The binder covers a surface made mostly of β-strands on a fibronectin type III domain-containing protein from Alistipes. Two stretches of the target supply most of the site, offering backbone hydrogen bonds and hydrophobic side chains, with several arginines among them. The binder is a nanobody (VHH). All structures and effects on binding described here are computed, not measured.

Target sequence: MKKLLPLLFLLLPVGCEVLEEDISHDRVPVVAPADKVSVAAGTVDFRWAAVEYATGYEFTAVSPSFAAAGRVVADTVIRADTLARRFGCRLSLPAGEYEWCVTGFNGGYKTPSEIRSLTVLPAEEPQEPSQSE

Starting nanobody: DVQLVESGGGLVQPGGSLRLSCAASGFTFSTYTVGWFRQAPGKEREFIGAINLDGDMSFYAVSEWGRFTISRDNSKNTLYLQMNSLRPEDTAVYYCAAFDRKRRFDEDYVQYWGQGTLVTVSS

Structure prediction before any mutation:
């Protein structure tokens, strides 16, 4: 998983025969959640809209953060070469700190990684009914 | 024998709802990421969404958020698709699928396919 070649420096001349559109300057239109928001524990919807000319999206979430080498909570690829224009990931998240990122890609290019953060607060627990059985 | 058997399809009016089920047998269902595809007449089969092993993470590629919900019950070896606010363009054969990867959900990684169930949305 370690790739890191800042694509800024594929230095252009190398890609002159690539037929894919260059989306490396586009941003994934993220709809929810807002960066740096706090939400209750439970199901959290991560929602974004299509990037024109992307053929897929990588969704990654970690806890507590990428910099702290946190636990990978989600790391997946969603194909997007259909007519779908809306994409999402629904996660059940316990209380904690999280960072997440969606990157669009095609055969030649990727959008920049824009890391967002999320605080998940403890759920208010109602009275405990009988346990499982 | 591995089987994935969809049920719950049929004719429904626009605006209606259906819940599709996919019963799995012949493999350890709880260790597979599973999901749904559909194929409308004359179109290519397209991915709808998938759900991870424990059911706490699901993914969607849709025309509109919120109409479709994927869930699973590992104690019953069953995958579900709840479809609400159905429209004629949702008419398709719906297929359940088990992936041979846990983190990649495209057709090339489907290890087991169901036979499909027809959903027709028509007034």
């Amino acid at each position: 998983m370690k790739k890191l070649l800042p694509l800024l420096f594929l230095l252009l001349p190398v890609g002159c025969e690539v037929l894919e559109e260059d989306i490396s300057h586009d941003r994934v239109p993220v709809v929810a959640p807002a960066d740096k928001v706090s939400v209750a524990a439970g199901t959290v919807d991560f929602r974004w809209a299509a990037v024109e000319y992307a053929t897929g999206y990588e969704f990654t979430a970690v806890s507590p953060s990428f910099a702290a080498a946190g636990r990978v909570v989600a790391d997946t690829v969603i194909r997007a070469d259909t007519l779908a224009r809306r994409f999402g990931c629904r996660l059940s998240l316990p209380a904690g700190e999280y960072e997440w990122c969606v990157t669009g890609f095609n055969g030649g290019y990727k959008t920049p990684s824009e890391i967002r953060s999320l605080t998940v607060l403890p759920a208010e627990e109602p009275q405990e009914p009988s346990q499982s059985e | 024998d591995v089987q994935l058997v969809e049920s719950g399809g049929g004719l429904v009016q626009p605006g209606g709802s259906l819940r599709l089920s996919c019963a799995a047998s012949g493999f350890t269902f709880s260790t597979y990421t599973v999901g749904w595809f559909r194929q409308a007449p004359g179109k290519e089969r397209e991915f709808i969404g998938a759900i991870n092993l424990d059911g706490d993470m699901s993914f969607y590629a849709v025309s509109e958020w919120g109409r479709f919900t994927i869930s699973r019950d590992n104690s019953k070896n069953t995958l579900y698709l709840q479809m609400n606010s159905l429209r004629p363009e949702d008419t398709a054969v719906y297929y359940c699928a088990a992936f041979d990867r846990k983190r990649r959900f495209d057709e090339d990684y489907v290890q087991y396919w169901g036979q499909g169930t027809l959903v027709t949305v028509s007034s």

Residues are numbered sequentially along each chain, not by an antibody scheme. In the starting model, binder residues 56 to 62, running from CDR2 into the framework, pair backbone to backbone with target residues 85 to 92. Binder W65 rests against target V31, R47, W48 and R86, while CDR3 residues 103 to 106 lie along target residues 75 to 79.

The first design changes D to L at position 56 and M to I at position 57. Binder D56 shares a backbone hydrogen bond with target S92, and M57 sits against target A74, C89 and L91. Predicted binding deteriorates sharply versus the starting design. The variant has no reliable placement on the target, so contacts cannot explain the loss, and neither mutation can be singled out.

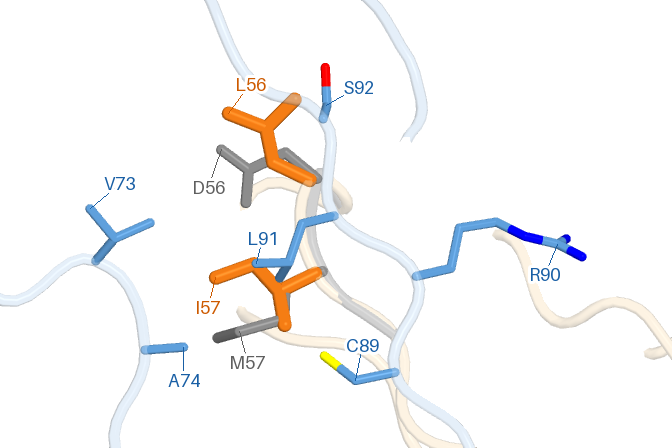
M to I at position 57 and D to L at position 56, laid onto the earlier pose, with old side chains gray, new ones orange and target residues, including A74, C89, L91 and S92, blue. These views use one predicted model apiece and draw its polar contacts as dashes; a bond that most other predictions lack is treated as absent in the text.

Consider D to N at position 56 alone, where the aspartate pairs with the backbone of target S92. Relative to the start, still the best design so far, predicted affinity is lowered. N56 keeps the backbone bond, while binder R104 loses its contact with target V77. The missing negative charge may matter in this sequence, but the local contacts do not show why.

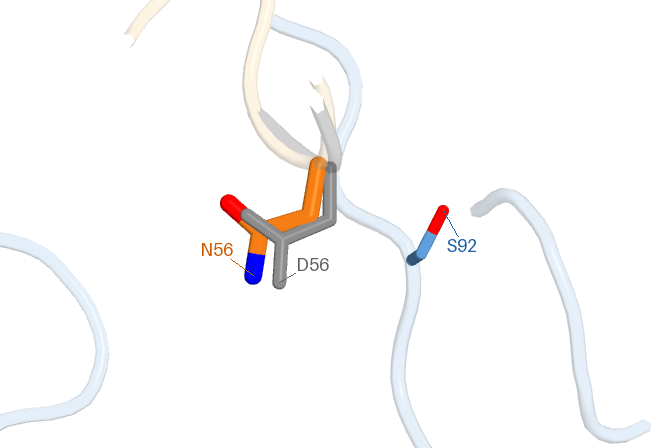
D to N at position 56, beside target S92.

In CDR3, a design combines F to M at position 105 with D to I at position 106, replacing residues that touch target T76 and R79, respectively. The pair is predicted to reduce affinity. M105 lies against the target's V77, R79 and F105, and I106 makes no lasting contact. Binder R104 gains salt bridges to target E58 and D75, but binder R103 loses its backbone pairing with V77, binder F59 leaves T76, and binder W65 trades W48 for D45. The new salt bridges apparently do not repay the rearrangement.

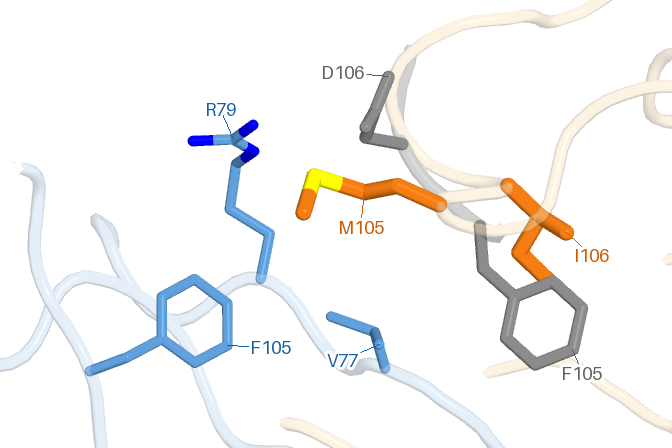
F to M at position 105 and D to I at position 106, with the old binder laid onto the new pose near target V77, R79 and F105.

Here D to S at position 56 is examined with D to W at position 106. The former aspartate bonds to target S92 and the latter leans on target R79. Modelled binding is greatly diminished. S56 retains the backbone bond, but W106 finds no steady partner. Despite added contacts from binder M57 and F68, binder F59, V62 and W65 lose interactions with target T76, R86 and W48, respectively, which suggests a disturbance well beyond the mutated sites.

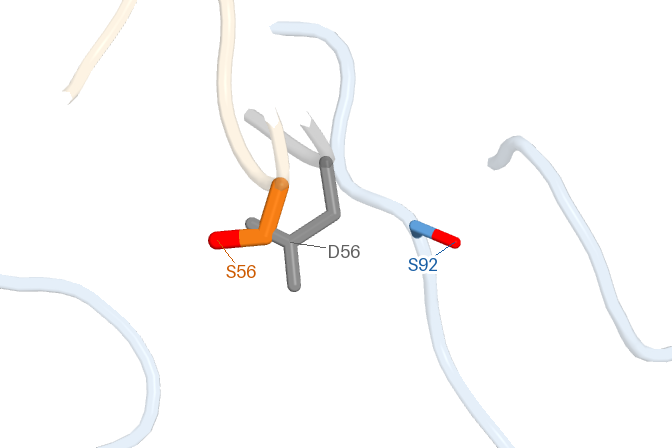
D to S at position 56, beside target S92.

The next design changes S to K at position 58, where the serine's backbone pairs with that of target R90. Computed binding deteriorates greatly versus the best design so far, and no dependable bound structure emerges. A long side chain may fit poorly within this paired strand.

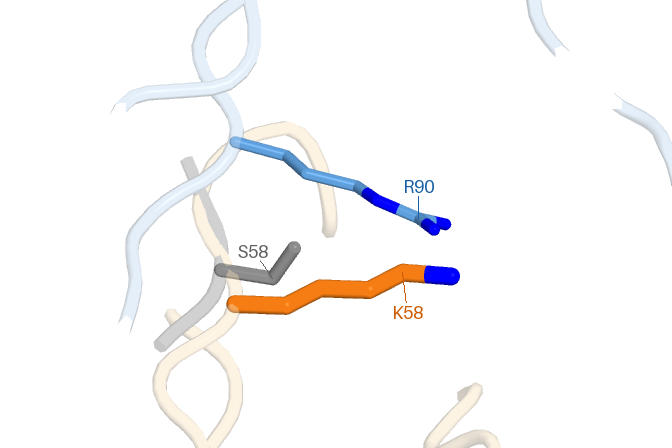
S to K at position 58, beside target R90.

Take D to Y at position 56, the backbone partner of target S92. Expected affinity falls far below that of the starting design. Y56 still hydrogen-bonds to S92, though no longer backbone to backbone. The ring may disturb the pairing, but that cannot be the whole explanation at this position, since asparagine keeps the pairing and also loses ground.

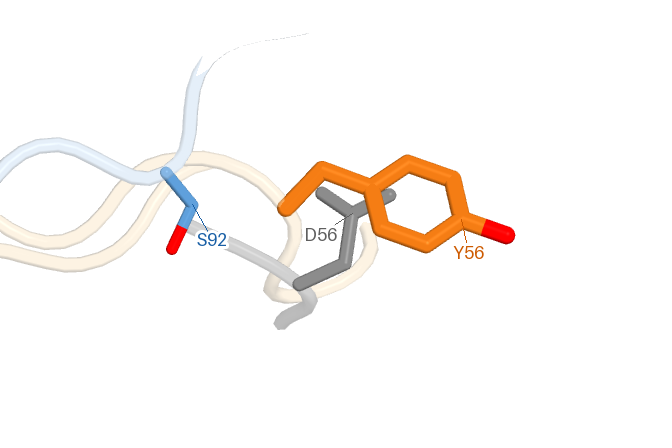
D to Y at position 56 near target S92, with the old binder laid onto the new pose.

Another design pairs V to M at position 34 with D to S at position 106. Binder V34, in CDR1, has no steady target contact, while D106 touches target R79. The prediction is a large reduction in affinity, with no trustworthy pose. Methionine could strain the nanobody's interior, or serine could forfeit an attraction to the arginine, but the effects cannot be separated.

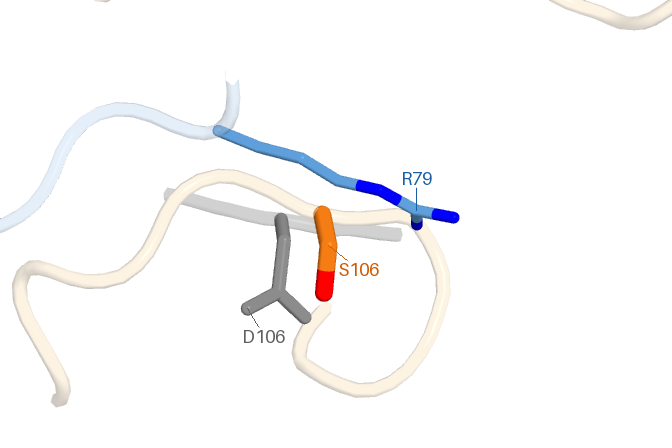
D to S at position 106, laid onto the earlier pose beside target R79.

Here the mutations are D to Q at position 56 and S to E at position 58, whose original residues pair with target S92 and R90. Predicted binding is severely diminished, and the binder's placement becomes uncertain. Glutamate might look like a natural partner for R90, but a backbone bond to an arginine does not mean that the side chains can meet.

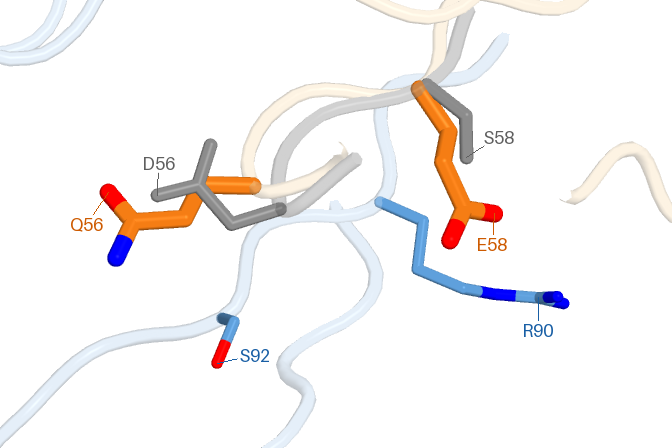
S to E at position 58 and D to Q at position 56, laid onto the earlier pose near target R90 and S92.

S to W at position 58 puts a large aromatic in place of the serine that pairs with target R90. Modelled binding deteriorates steeply versus the best design so far, again without a settled pose. Lysine, glutamate and tryptophan differ chemically but are all larger than serine, so limited room is a plausible common cause, although glutamate is not tested alone.

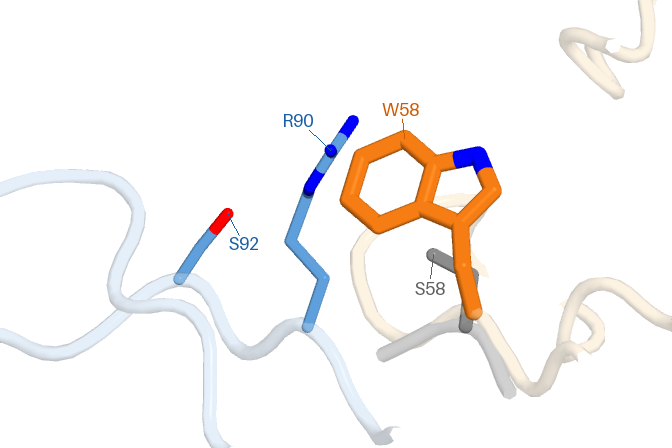
S to W at position 58, near target R90 and S92.

Consider F to L at position 59, where the binder's ring nestles against target T76, I78 and C89. Relative to the start, predicted affinity is much lower, and no convincing complex forms. The phenylalanine bridges both main stretches of the site, and leucine, though hydrophobic, may lack the breadth to do so.

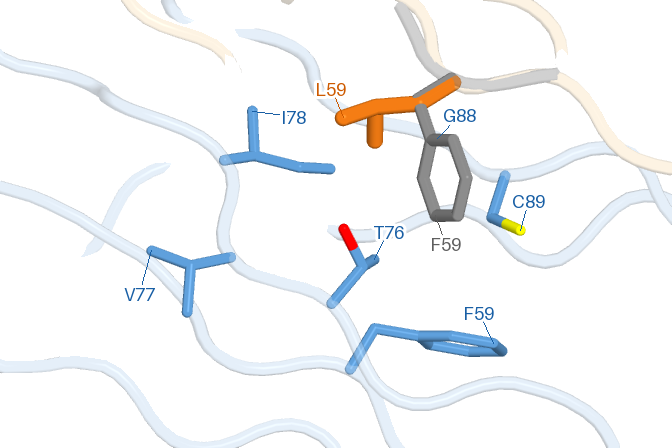
F to L at position 59, laid onto the earlier pose among target residues including T76, I78 and C89.

A further design makes D to M at position 56 and M to L at position 57. The old residues pair with target S92 and cover target A74, C89 and L91, respectively. The combination is computed to be strongly affinity-reducing. M56 keeps the backbone bond and adds packing against S92, and L57 covers the same patch as before. Farther along, binder V62 loses its backbone bond to target R86 and binder W65 leaves target W48, so the cost may lie at the other end of the strand.

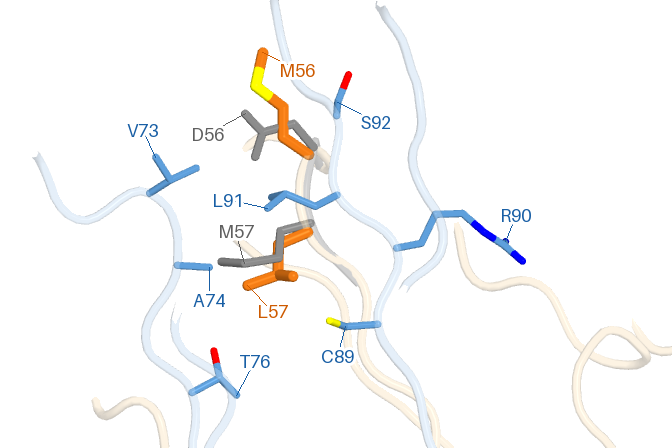
M to L at position 57 and D to M at position 56, with target residues including A74, C89, L91 and S92.

Here D to V at position 54 is examined with R to Q at position 104. Binder D54 has no steady target contact, and R104 rests on target V77. Predicted binding is enhanced, and this becomes the best design so far, with both mutations carried forward. V54 still makes no lasting contact and Q104 still touches V77, so the contacts do not explain the gain. Removing a positive charge near an arginine-rich surface may help, but neither mutation is isolated.

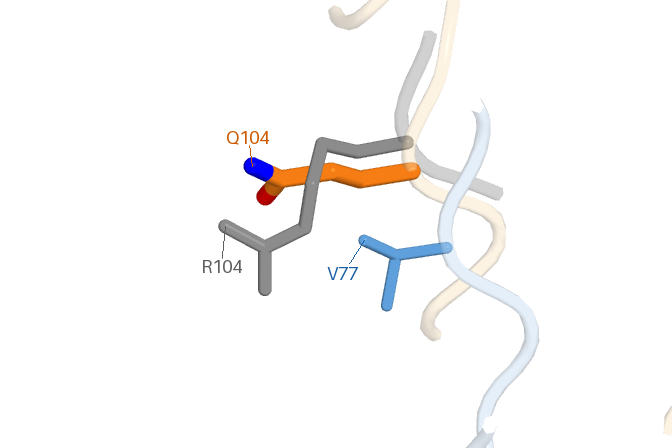
R to Q at position 104, beside target V77.

On that background comes F to Y at position 105. The phenylalanine lies against target T76 and, in this model, pairs with the backbone of V77. Computed binding deteriorates sharply versus the best design so far. Y105 only grazes T76 and V77, binder V62 loses its backbone bond to target R86, and binder W65 exchanges target W48 for D45 and G88. The added hydroxyl may make the side chain too long or too polar to sit close to the strand.

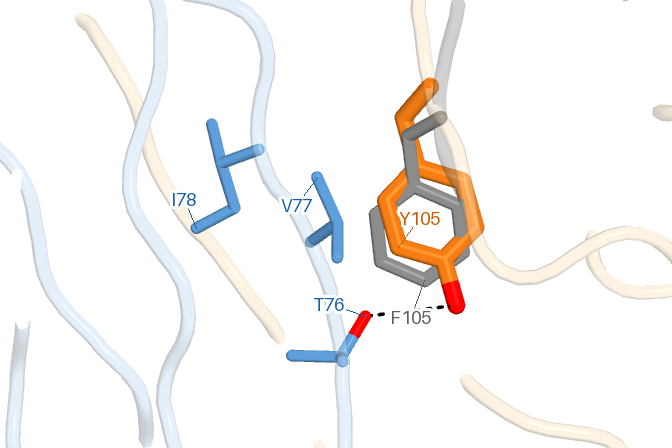
F to Y at position 105, near target T76, V77 and I78.

Now take F to L at position 105, replacing the same ring at target T76 and V77. Relative to the best design so far, predicted affinity is raised, and the mutation is kept. L105 preserves both interactions and extends the backbone pairing to target R79, although binder S63 loses a hydrogen bond to target R86. A compact, branched hydrophobic residue may let CDR3 lie closer to the strand than an aromatic ring does.

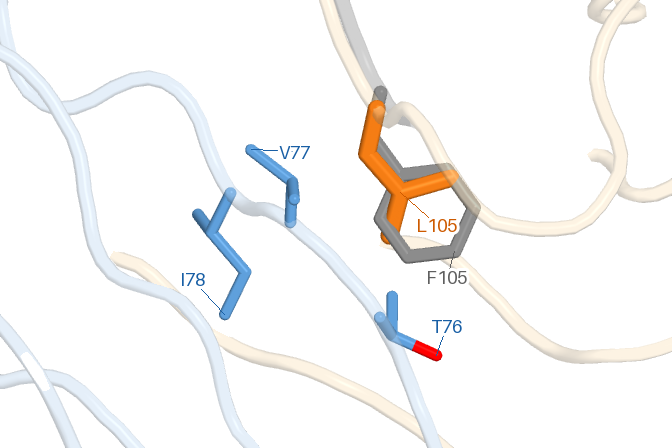
F to L at position 105, near target T76, V77 and I78.

With L105 in place, a design changes F to H at position 59. The binder's phenylalanine here touches T76, I78, C89 and the target's own F59. The mutation is predicted to reduce affinity greatly and leaves no reliable pose. Histidine keeps a ring but is smaller and more polar. Together with the leucine result at this position, that suggests a need for both size and hydrophobicity.

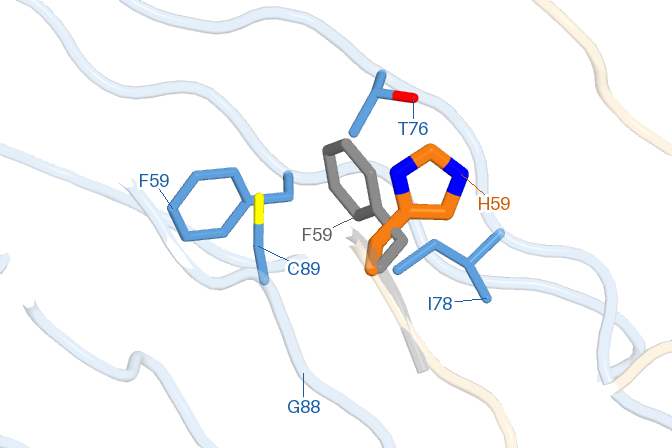
F to H at position 59, laid onto the earlier pose near target F59, T76, I78 and C89.

Here D to N at position 56 is combined with Q to E at position 104. Binder D56 pairs with target S92, and Q104 now only brushes target V77. Modelled binding is enhanced, and both mutations are kept. The new residues make the same contacts as the old, while binder V62 gains packing against target R86 and binder S63 recovers its hydrogen bond to it. Asparagine alone is unfavorable in the starting sequence, so its effect may depend on the background, or E104 may outweigh its cost by supplying negative charge elsewhere.

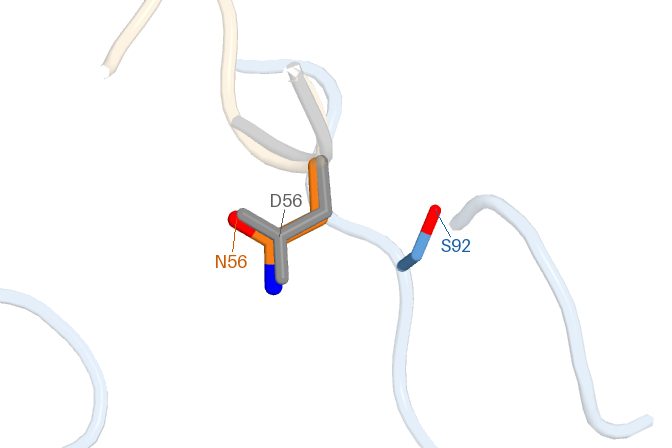
D to N at position 56, beside target S92.

This last design is the best overall, with a confidently modelled interface and far better predicted binding than the start. Its net mutations are D to V at position 54, D to N at position 56, R to E at position 104 and F to L at position 105.

Final nanobody: DVQLVESGGGLVQPGGSLRLSCAASGFTFSTYTVGWFRQAPGKEREFIGAINLVGNMSFYAVSEWGRFTISRDNSKNTLYLQMNSLRPEDTAVYYCAAFDRKRELDEDYVQYWGQGTLVTVSS

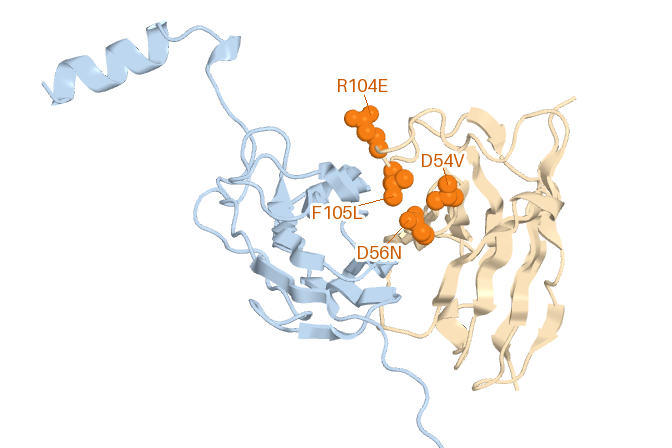
The whole final complex, with the target pale blue, the binder pale orange and side chains that differ from the start as orange spheres.

The predictions favor a binder that pairs its backbone with both stretches of this target. Binder positions 56, 58, 60 and 62 bond to target S92, R90, G88 and R86, while positions 103 and 105 bond along target V77 and R79. Around those bonds, the favored side chains are a small serine at 58, phenylalanine at 59 spanning the hydrophobic center, and leucine at 105 against target T76 and I78. Binder M57 covers target A74, C89 and L91, binder W65 rests on target R47, W48, R86 and F87, and binder R103 and D106 form salt bridges with target D75 and R79. These look worth preserving, although none is tested by a single mutation.

Position 56 fares best as aspartate or, alongside V54, E104 and L105, as the similarly shaped asparagine. The improved designs carry a neutral or acidic residue at 104, in each case introduced with another mutation. The predictions argue against larger residues at 56 or 58, leucine or histidine at 59 and tyrosine at 105, and they disfavor every tested combination that replaces M57 or D106.